Interviewer: How does a small protein grip a surface where arginines and lysines crowd beside a hydrophobic patch, when water competes for every charge? That is the problem posed by the SH2 domain of the Caenorhabditis elegans tyrosine kinase src-1.

The target is: WYAGKIPRNRAERLVLSSHLPKGTFLIREREADTREFALTIRDTDDQRNGGTVKHYKIKRLDHDQGYFITTRRTFRSLQELVRYYSDVPDGLCCQLTFPA

The starting 81-residue minibinder is: NEARAALRLARLRRIARRYRRQLKRYLRRLRRERRRATSEEERARLSRLIGRAEILLASFDDDGDEADYEDFMQMFLELVQ

The two are predicted to dock like this:
Amino acid sequence: WYAGKIPRNRAERLVLSSHLPKGTFLIREREADTREFALTIRDTDDQRNGGTVKHYKIKRLDHDQGYFITTRRTFRSLQELVRYYSDVPDGLCCQLTFPA
Amino acid sequence: NEARAALRLARLRRIARRYRRQLKRYLRRLRRERRRATSEEERARLSRLIGRAEILLASFDDDGDEADYEDFMQMFLELVQ
């Protein structure tokens, strides 16, 4: 599921590939500048236009001590973040189901 | 070109901050409704909406780029329909 540094538009095309389910996802490094990441999620079972992909910024705790989308829930690693949101959406658009 | 891009970004940020204020009001309303709810089914429904609103609010970035602000605004509109 880790795509490295790819453009946002390429991430959208990857998760929208045909025959992939709702909740198909990847994690990428944000293009702009930083060591921040983004979680890109397919929010549809079909190939419909508009509002079908969601992007969530993954922020860092000080001194690389962890990751979070919201301070309510923090993780030591991206792997733990993926495991958690694969079990429960907990505010995301859906559960993570399939690595892109 | 750079000056025009900076003005566009500032405008998008201003609009997105208005949406953030509306989201804060919406979240307060959802929390009030959950406190007054009498069934666990209604509480669970409201808790799911509150979770979505909370994640969206946490995603707002004052130093974001245009895509950050557009994503925020699109997700807000989908949430409140």

Designer: Every structure and outcome here comes from computed predictions, and none is measured. Residues belong to the binder unless we assign them to the target.

Interviewer: The first round is G51A/R52K, in helix 2. G51 grazes target R72 and G91, and R52 rests against that target glycine. Is binding tighter or looser?

Designer: Far tighter, by prediction, so both changes carry forward. A51 adds a light touch on target D90, while K52 still meets target G91. The contacts hardly explain the gain. Alanine may steady the helix, but neither change is tested alone.

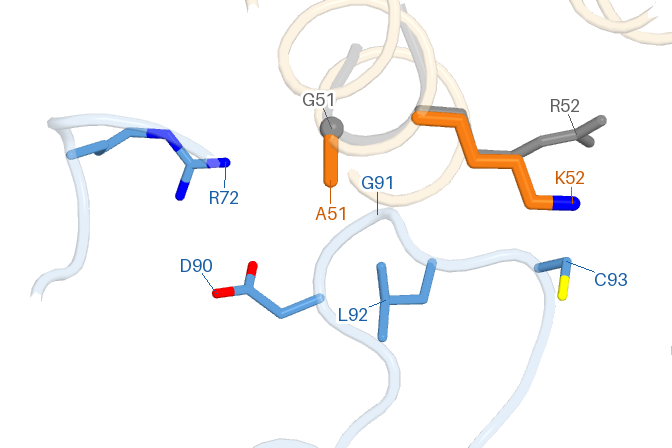
G51A/R52K near target R72, D90 and G91, with old side chains gray, new ones orange and target residues blue. Throughout, dashed lines are the polar contacts of just the one model drawn; some don't hold up in repeat predictions, and the text doesn't count them.

Interviewer: How would you categorise E54N/Q74L? E54, in helix 2, forms a salt bridge with target R72, while Q74, in helix 3, has no steady partner.

Designer: Strongly affinity-reducing in the model. No reliable bound arrangement emerges, so there are no new contacts to read. Losing the charge opposite target R72 is a plausible cause.

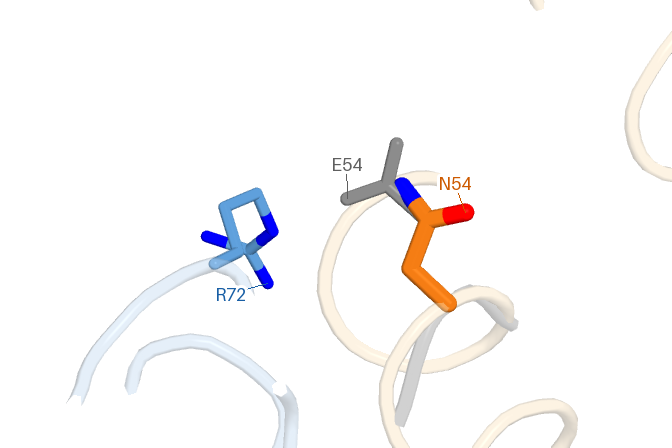
E54N overlaid on the earlier pose, beside target R72.

Interviewer: At those same positions, would E54D/Q74I tighten or loosen the grip?

Designer: Neither, the prediction suggests, and only improvements are kept. D54 preserves the bridge to target R72 and hydrogen-bonds to target T70, while I74 finds no lasting contact. A shorter acid apparently serves about as well.

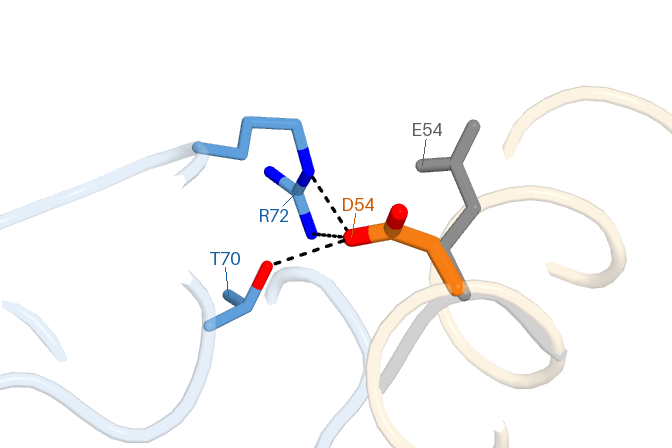
E54D with target T70 and R72.

Interviewer: In helix 3, D71 pairs with target R8, and M75 lies against target K54 and Y56. With D71W/M75F, does the binder hold on any differently?

Designer: Yes, it is predicted to lose much of its hold. W71 leans on target K54 and H55, and F75 keeps methionine's partners. D68 trades target K57 for R8, and D61 gains target R30. Aromatic packing may be a poor replacement for the charge pair, though either change could be responsible.

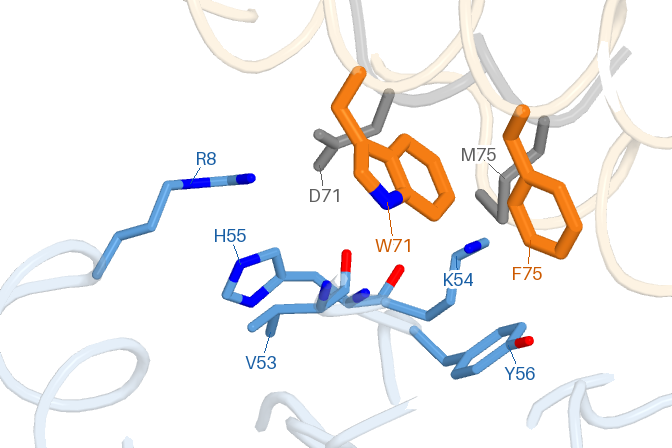
D71W/M75F with target R8, K54, H55 and Y56.

Interviewer: Is A51E/K52M enhancing, neutral or detrimental? A51 brushes target R72, D90 and G91, and K52 sits against that glycine.

Designer: Severely detrimental, as modelled. The binder docks differently, with E51 hydrogen-bonding to target T70 but lying near target D90, and M52 disengaged. Repulsion between the acids may contribute.

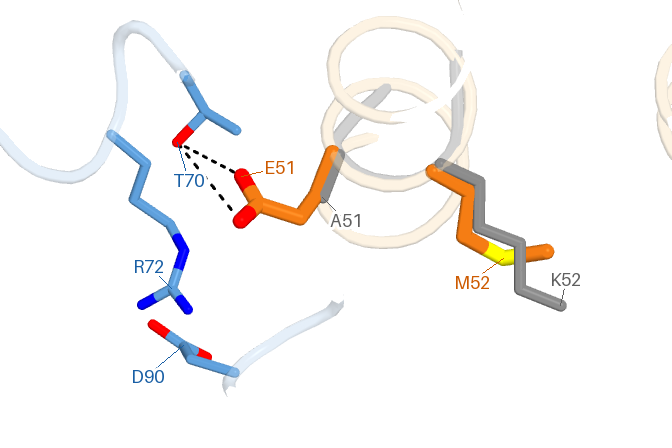
A51E/K52M near target T70, R72 and D90, with the old binder overlaid on the new pose.

Interviewer: Classify D71N/Q74H, which replaces the acid paired with target R8 and the unpartnered glutamine.

Designer: Affinity-reducing, by prediction. N71 hydrogen-bonds to the backbone of target H55, H74 has no regular partner, and D68 again switches from target K57 to R8. A neutral hydrogen bond probably doesn't repay the lost salt bridge.

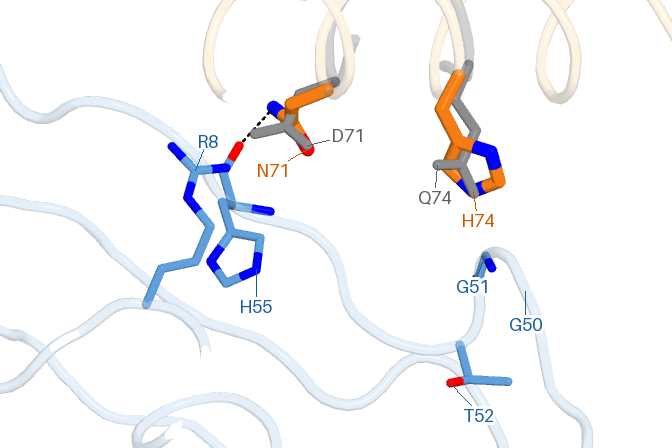
D71N/Q74H with target R8, T52 and H55.

Interviewer: K52 touches target G91, and A67, in helix 3, touches target R8. Does K52L/A67W bind more tightly or more loosely than the best design so far?

Designer: Far more loosely, the model suggests, and it cannot place the binder with confidence. Tryptophan may crowd the target's charged side chains, but the loss of lysine could also matter.

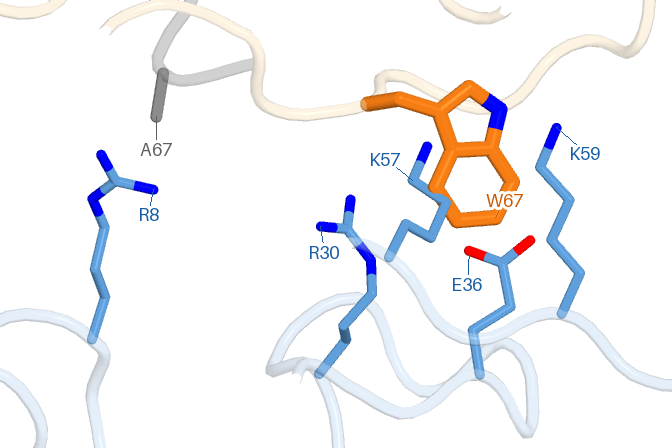
A67W overlaid on the earlier pose, near target R8, R30 and K57.

Interviewer: Categorise I55A/A67I. I55, in helix 2, nestles among target Y56, I69, T70, G91 and L92, and A67 meets target R8.

Designer: Predicted to be sharply affinity-reducing. A55 reaches only target G91, while I67 still meets target R8. The acids also rearrange, leaving D71 near the like charge of target E12. Alanine probably leaves the hydrophobic patch underfilled, though I67 may share the blame.

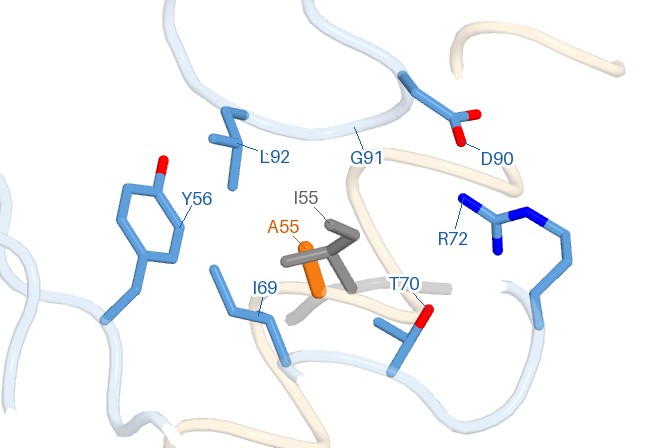
I55A among target Y56, I69, T70, G91 and L92.

Interviewer: Would I55T/D68S tighten or loosen the grip? It changes that same isoleucine and D68, the helix 3 acid bridging target R30 and K57.

Designer: Loosen it greatly, in the prediction. T55 keeps target Y56, G91 and L92 but misses I69 and T70, and S68 only skims target R8. A58 and A67 lose their packing too. Both the hydrophobic and the charged anchoring seem to suffer.

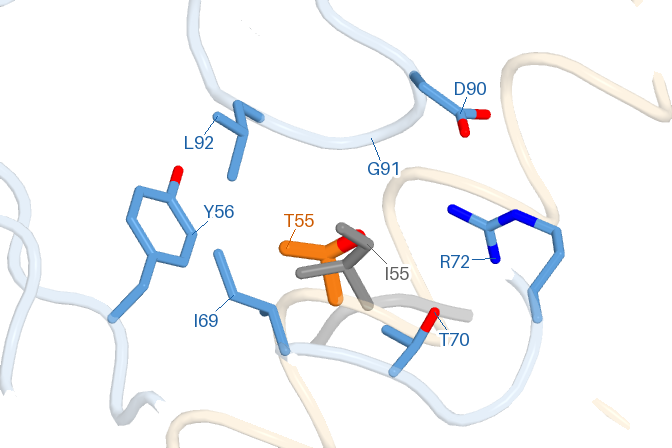
I55T among target Y56, I69, T70, G91 and L92.

Interviewer: F60, in the loop, has no consistent target contact. E78, in helix 3, pairs with target K54 but lies near the like charge of target D43. Does F60L/E78V hold on any differently?

Designer: Yes, it is expected to lose hold. Neither L60 nor V78 engages the target steadily. Elsewhere D61 gains a bridge to target K59, D71 meets target H55 and Q74 meets target K54. The lost salt bridge may be worth more than those contacts and the relief from repulsion.

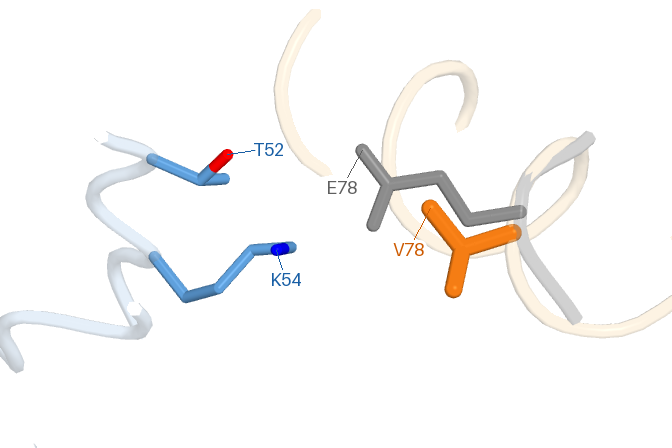
E78V with target T52 and K54.

Interviewer: A51 lightly touches the rim of the patch that I55 fills. Is A51L/I55E enhancing, neutral or detrimental?

Designer: Highly detrimental in the prediction, with no dependable placement. Burying glutamate among hydrophobic groups means stripping away its water, a likely cost, and leucine may crowd the rim.

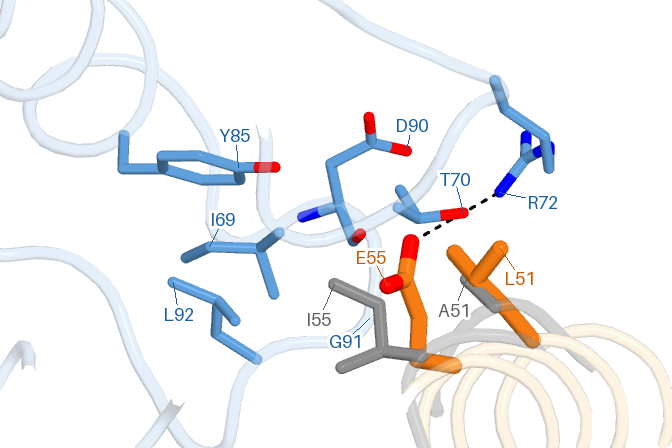
A51L/I55E near target I69, T70, D90, G91 and L92.

Interviewer: Classify K52E/D71H. The lysine rests on target G91, and the aspartate pairs with target R8.

Designer: Markedly affinity-reducing, as computed. The binder settles in another orientation, where E52 has no stable partner and H71 just grazes target K54. Both the charge reversal and the missing bridge could unsettle the earlier arrangement.

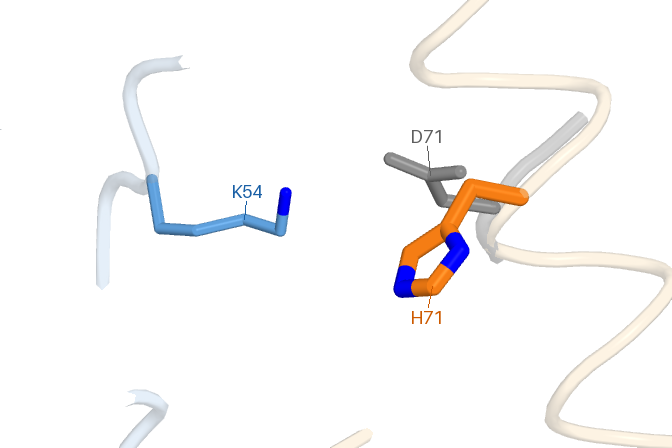
D71H beside target K54, with the old binder overlaid on the new pose.

Interviewer: E54 bridges to target R72, and D68 to target R30 and K57. Does E54D/D68L bind more tightly or more loosely?

Designer: Much more loosely, by prediction, and no trustworthy complex forms. Since E54D is tolerated alongside Q74I, suspicion falls on D68L. Leucine has no charge to offer those basic target residues.

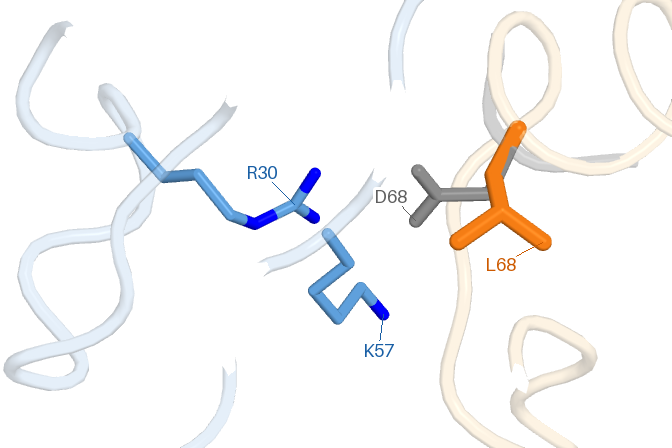
D68L overlaid on the earlier pose, beside target R30 and K57.

Interviewer: How would you categorise E54K/I55V? It alters the acid facing target R72 and the isoleucine in the hydrophobic patch.

Designer: Heavily affinity-reducing in the model, which leaves the binder's position uncertain. Lysine would face a like charge, and valine would fill less of the patch. Either could contribute, so we can't tell how valine alone would fare.

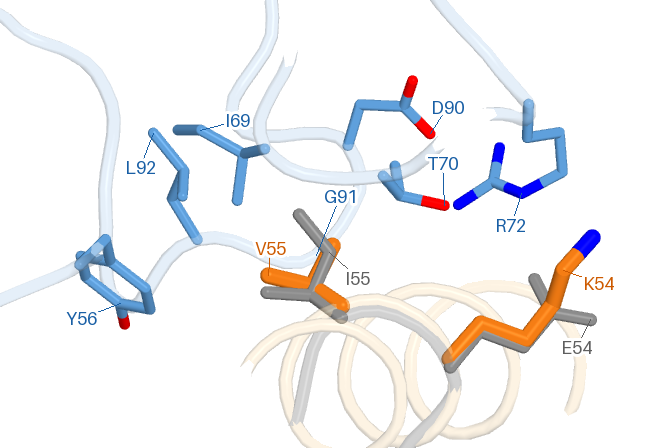
E54K/I55V overlaid on the earlier pose, near target Y56, I69, R72 and L92.

Interviewer: Would K52Q/D65Q tighten or loosen the grip? K52 lies against target G91, and D65, in the loop, has no regular target partner.

Designer: Loosen it, the prediction says. Q52 still meets target G91 and Q65 stays free, while D68 loses its bridge to target K57. The contacts at the changed positions don't explain the result. One possibility is that removing a loop acid weakens the general attraction to this basic surface.

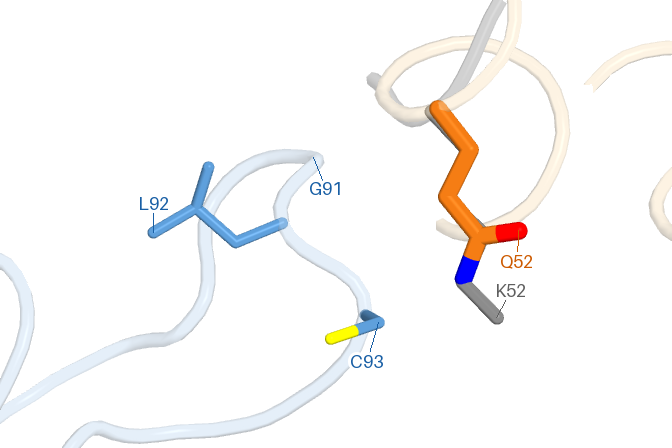
K52Q near target G91, L92 and C93.

Interviewer: G64, in the loop, makes no lasting contact, and A67 leans on target R8. With G64D/A67D, does the binder hold on any differently?

Designer: Yes, it is predicted to hold on better, and both changes join the best design so far. D64 bridges to target K57, which D68 releases, and D67 adds a salt bridge to target R8 while still resting against it. S59 also gains a backbone hydrogen bond with target K57, and D61 a bridge to target K59. The added acids probably match the target's positive charges more fully, though their shares can't be separated.

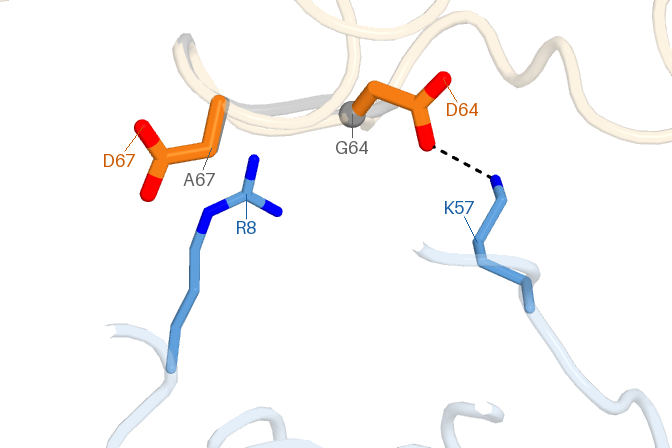
G64D/A67D with target R8 and K57.

Interviewer: In that design, loop residue D61 pairs with target K57 and K59, close to the like charge of target E36. D71 still pairs with target R8. Is D61S/D71N enhancing, neutral or detrimental?

Designer: Detrimental, as modelled. S61 only brushes target K57. N71 lies against target R8 and hydrogen-bonds to the backbone of target H55, and D67 loses its bridge to that arginine too. Neutral polar groups seem to be inadequate substitutes for this pair of acids.

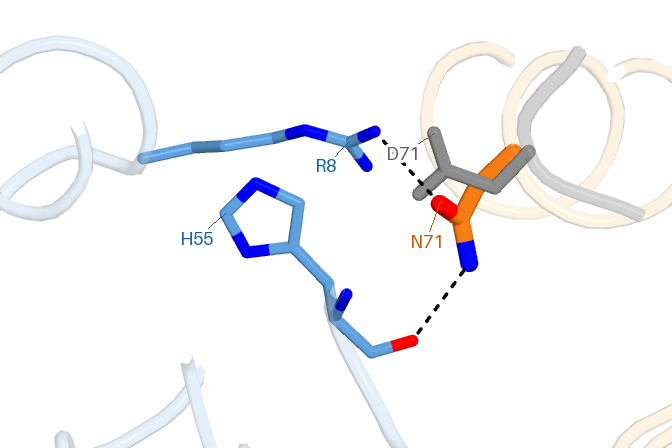
D71N with target R8 and H55.

Interviewer: Classify E41R/D71N. E41, in helix 2, has no steady contact with the target, and D71 has its bridge to target R8.

Designer: Affinity-reducing, by prediction. R41 remains unengaged, while N71 touches target R8 and H55, again bonding to the histidine's backbone. D67 exchanges its salt bridge with target R8 for a backbone hydrogen bond, and A58 leaves target T70. D71N fares worse with each of its different companions, which suggests that the charge at 71 matters.

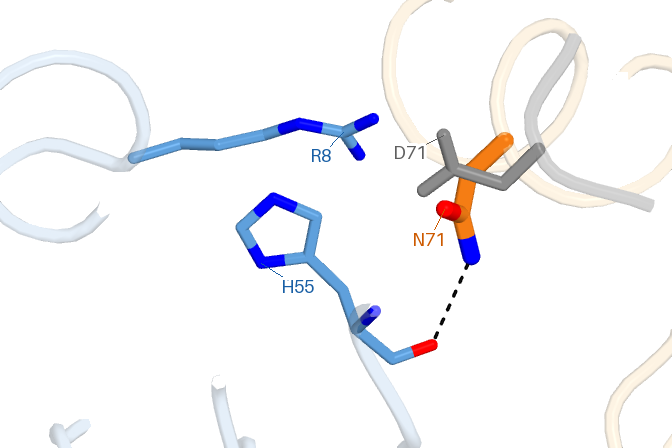
D71N beside target R8 and H55.

Interviewer: Which design comes out best overall?

Designer: The one carrying G51A/R52K/G64D/A67D. It is predicted to bind far better than the starting design, and its interface is modelled with confidence.

Its sequence is: NEARAALRLARLRRIARRYRRQLKRYLRRLRRERRRATSEEERARLSRLIAKAEILLASFDDDDDEDDYEDFMQMFLELVQ

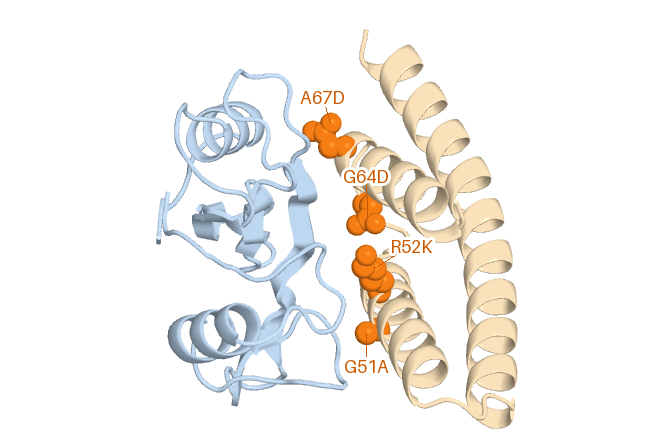
The whole final complex, with the target pale blue, the binder pale orange and the side chains of G51A/R52K/G64D/A67D as orange spheres.

Interviewer: So what does this target want from a binder?

Designer: The predictions favor a hydrophobic anchor beside a run of acids. In helix 2, isoleucine at 55 fills the patch formed by target Y56, I69, T70, G91 and L92, and an acid at 54, either glutamate or aspartate, pairs with target R72. Alanine at 51 with lysine at 52 is the best combination tried at the rim, although the contacts don't show why.

Along the loop and helix 3, they favor negative charge. D61 and D64 meet target K57, with D61 also reaching target K59. D67 and D71 share target R8, D68 pairs with target R30, and E78 with target K54. A58 and M75 supply further packing, the first on target T70 and the second on target K54 and Y56.

They disfavor smaller or polar residues at 55, bulky hydrophobic ones at 67, larger ones at 51, and the loss of acids that form salt bridges, especially at 54, 68 and 71. Because every round makes two changes, these preferences are inferences, firmest where different substitutions at one position point the same way.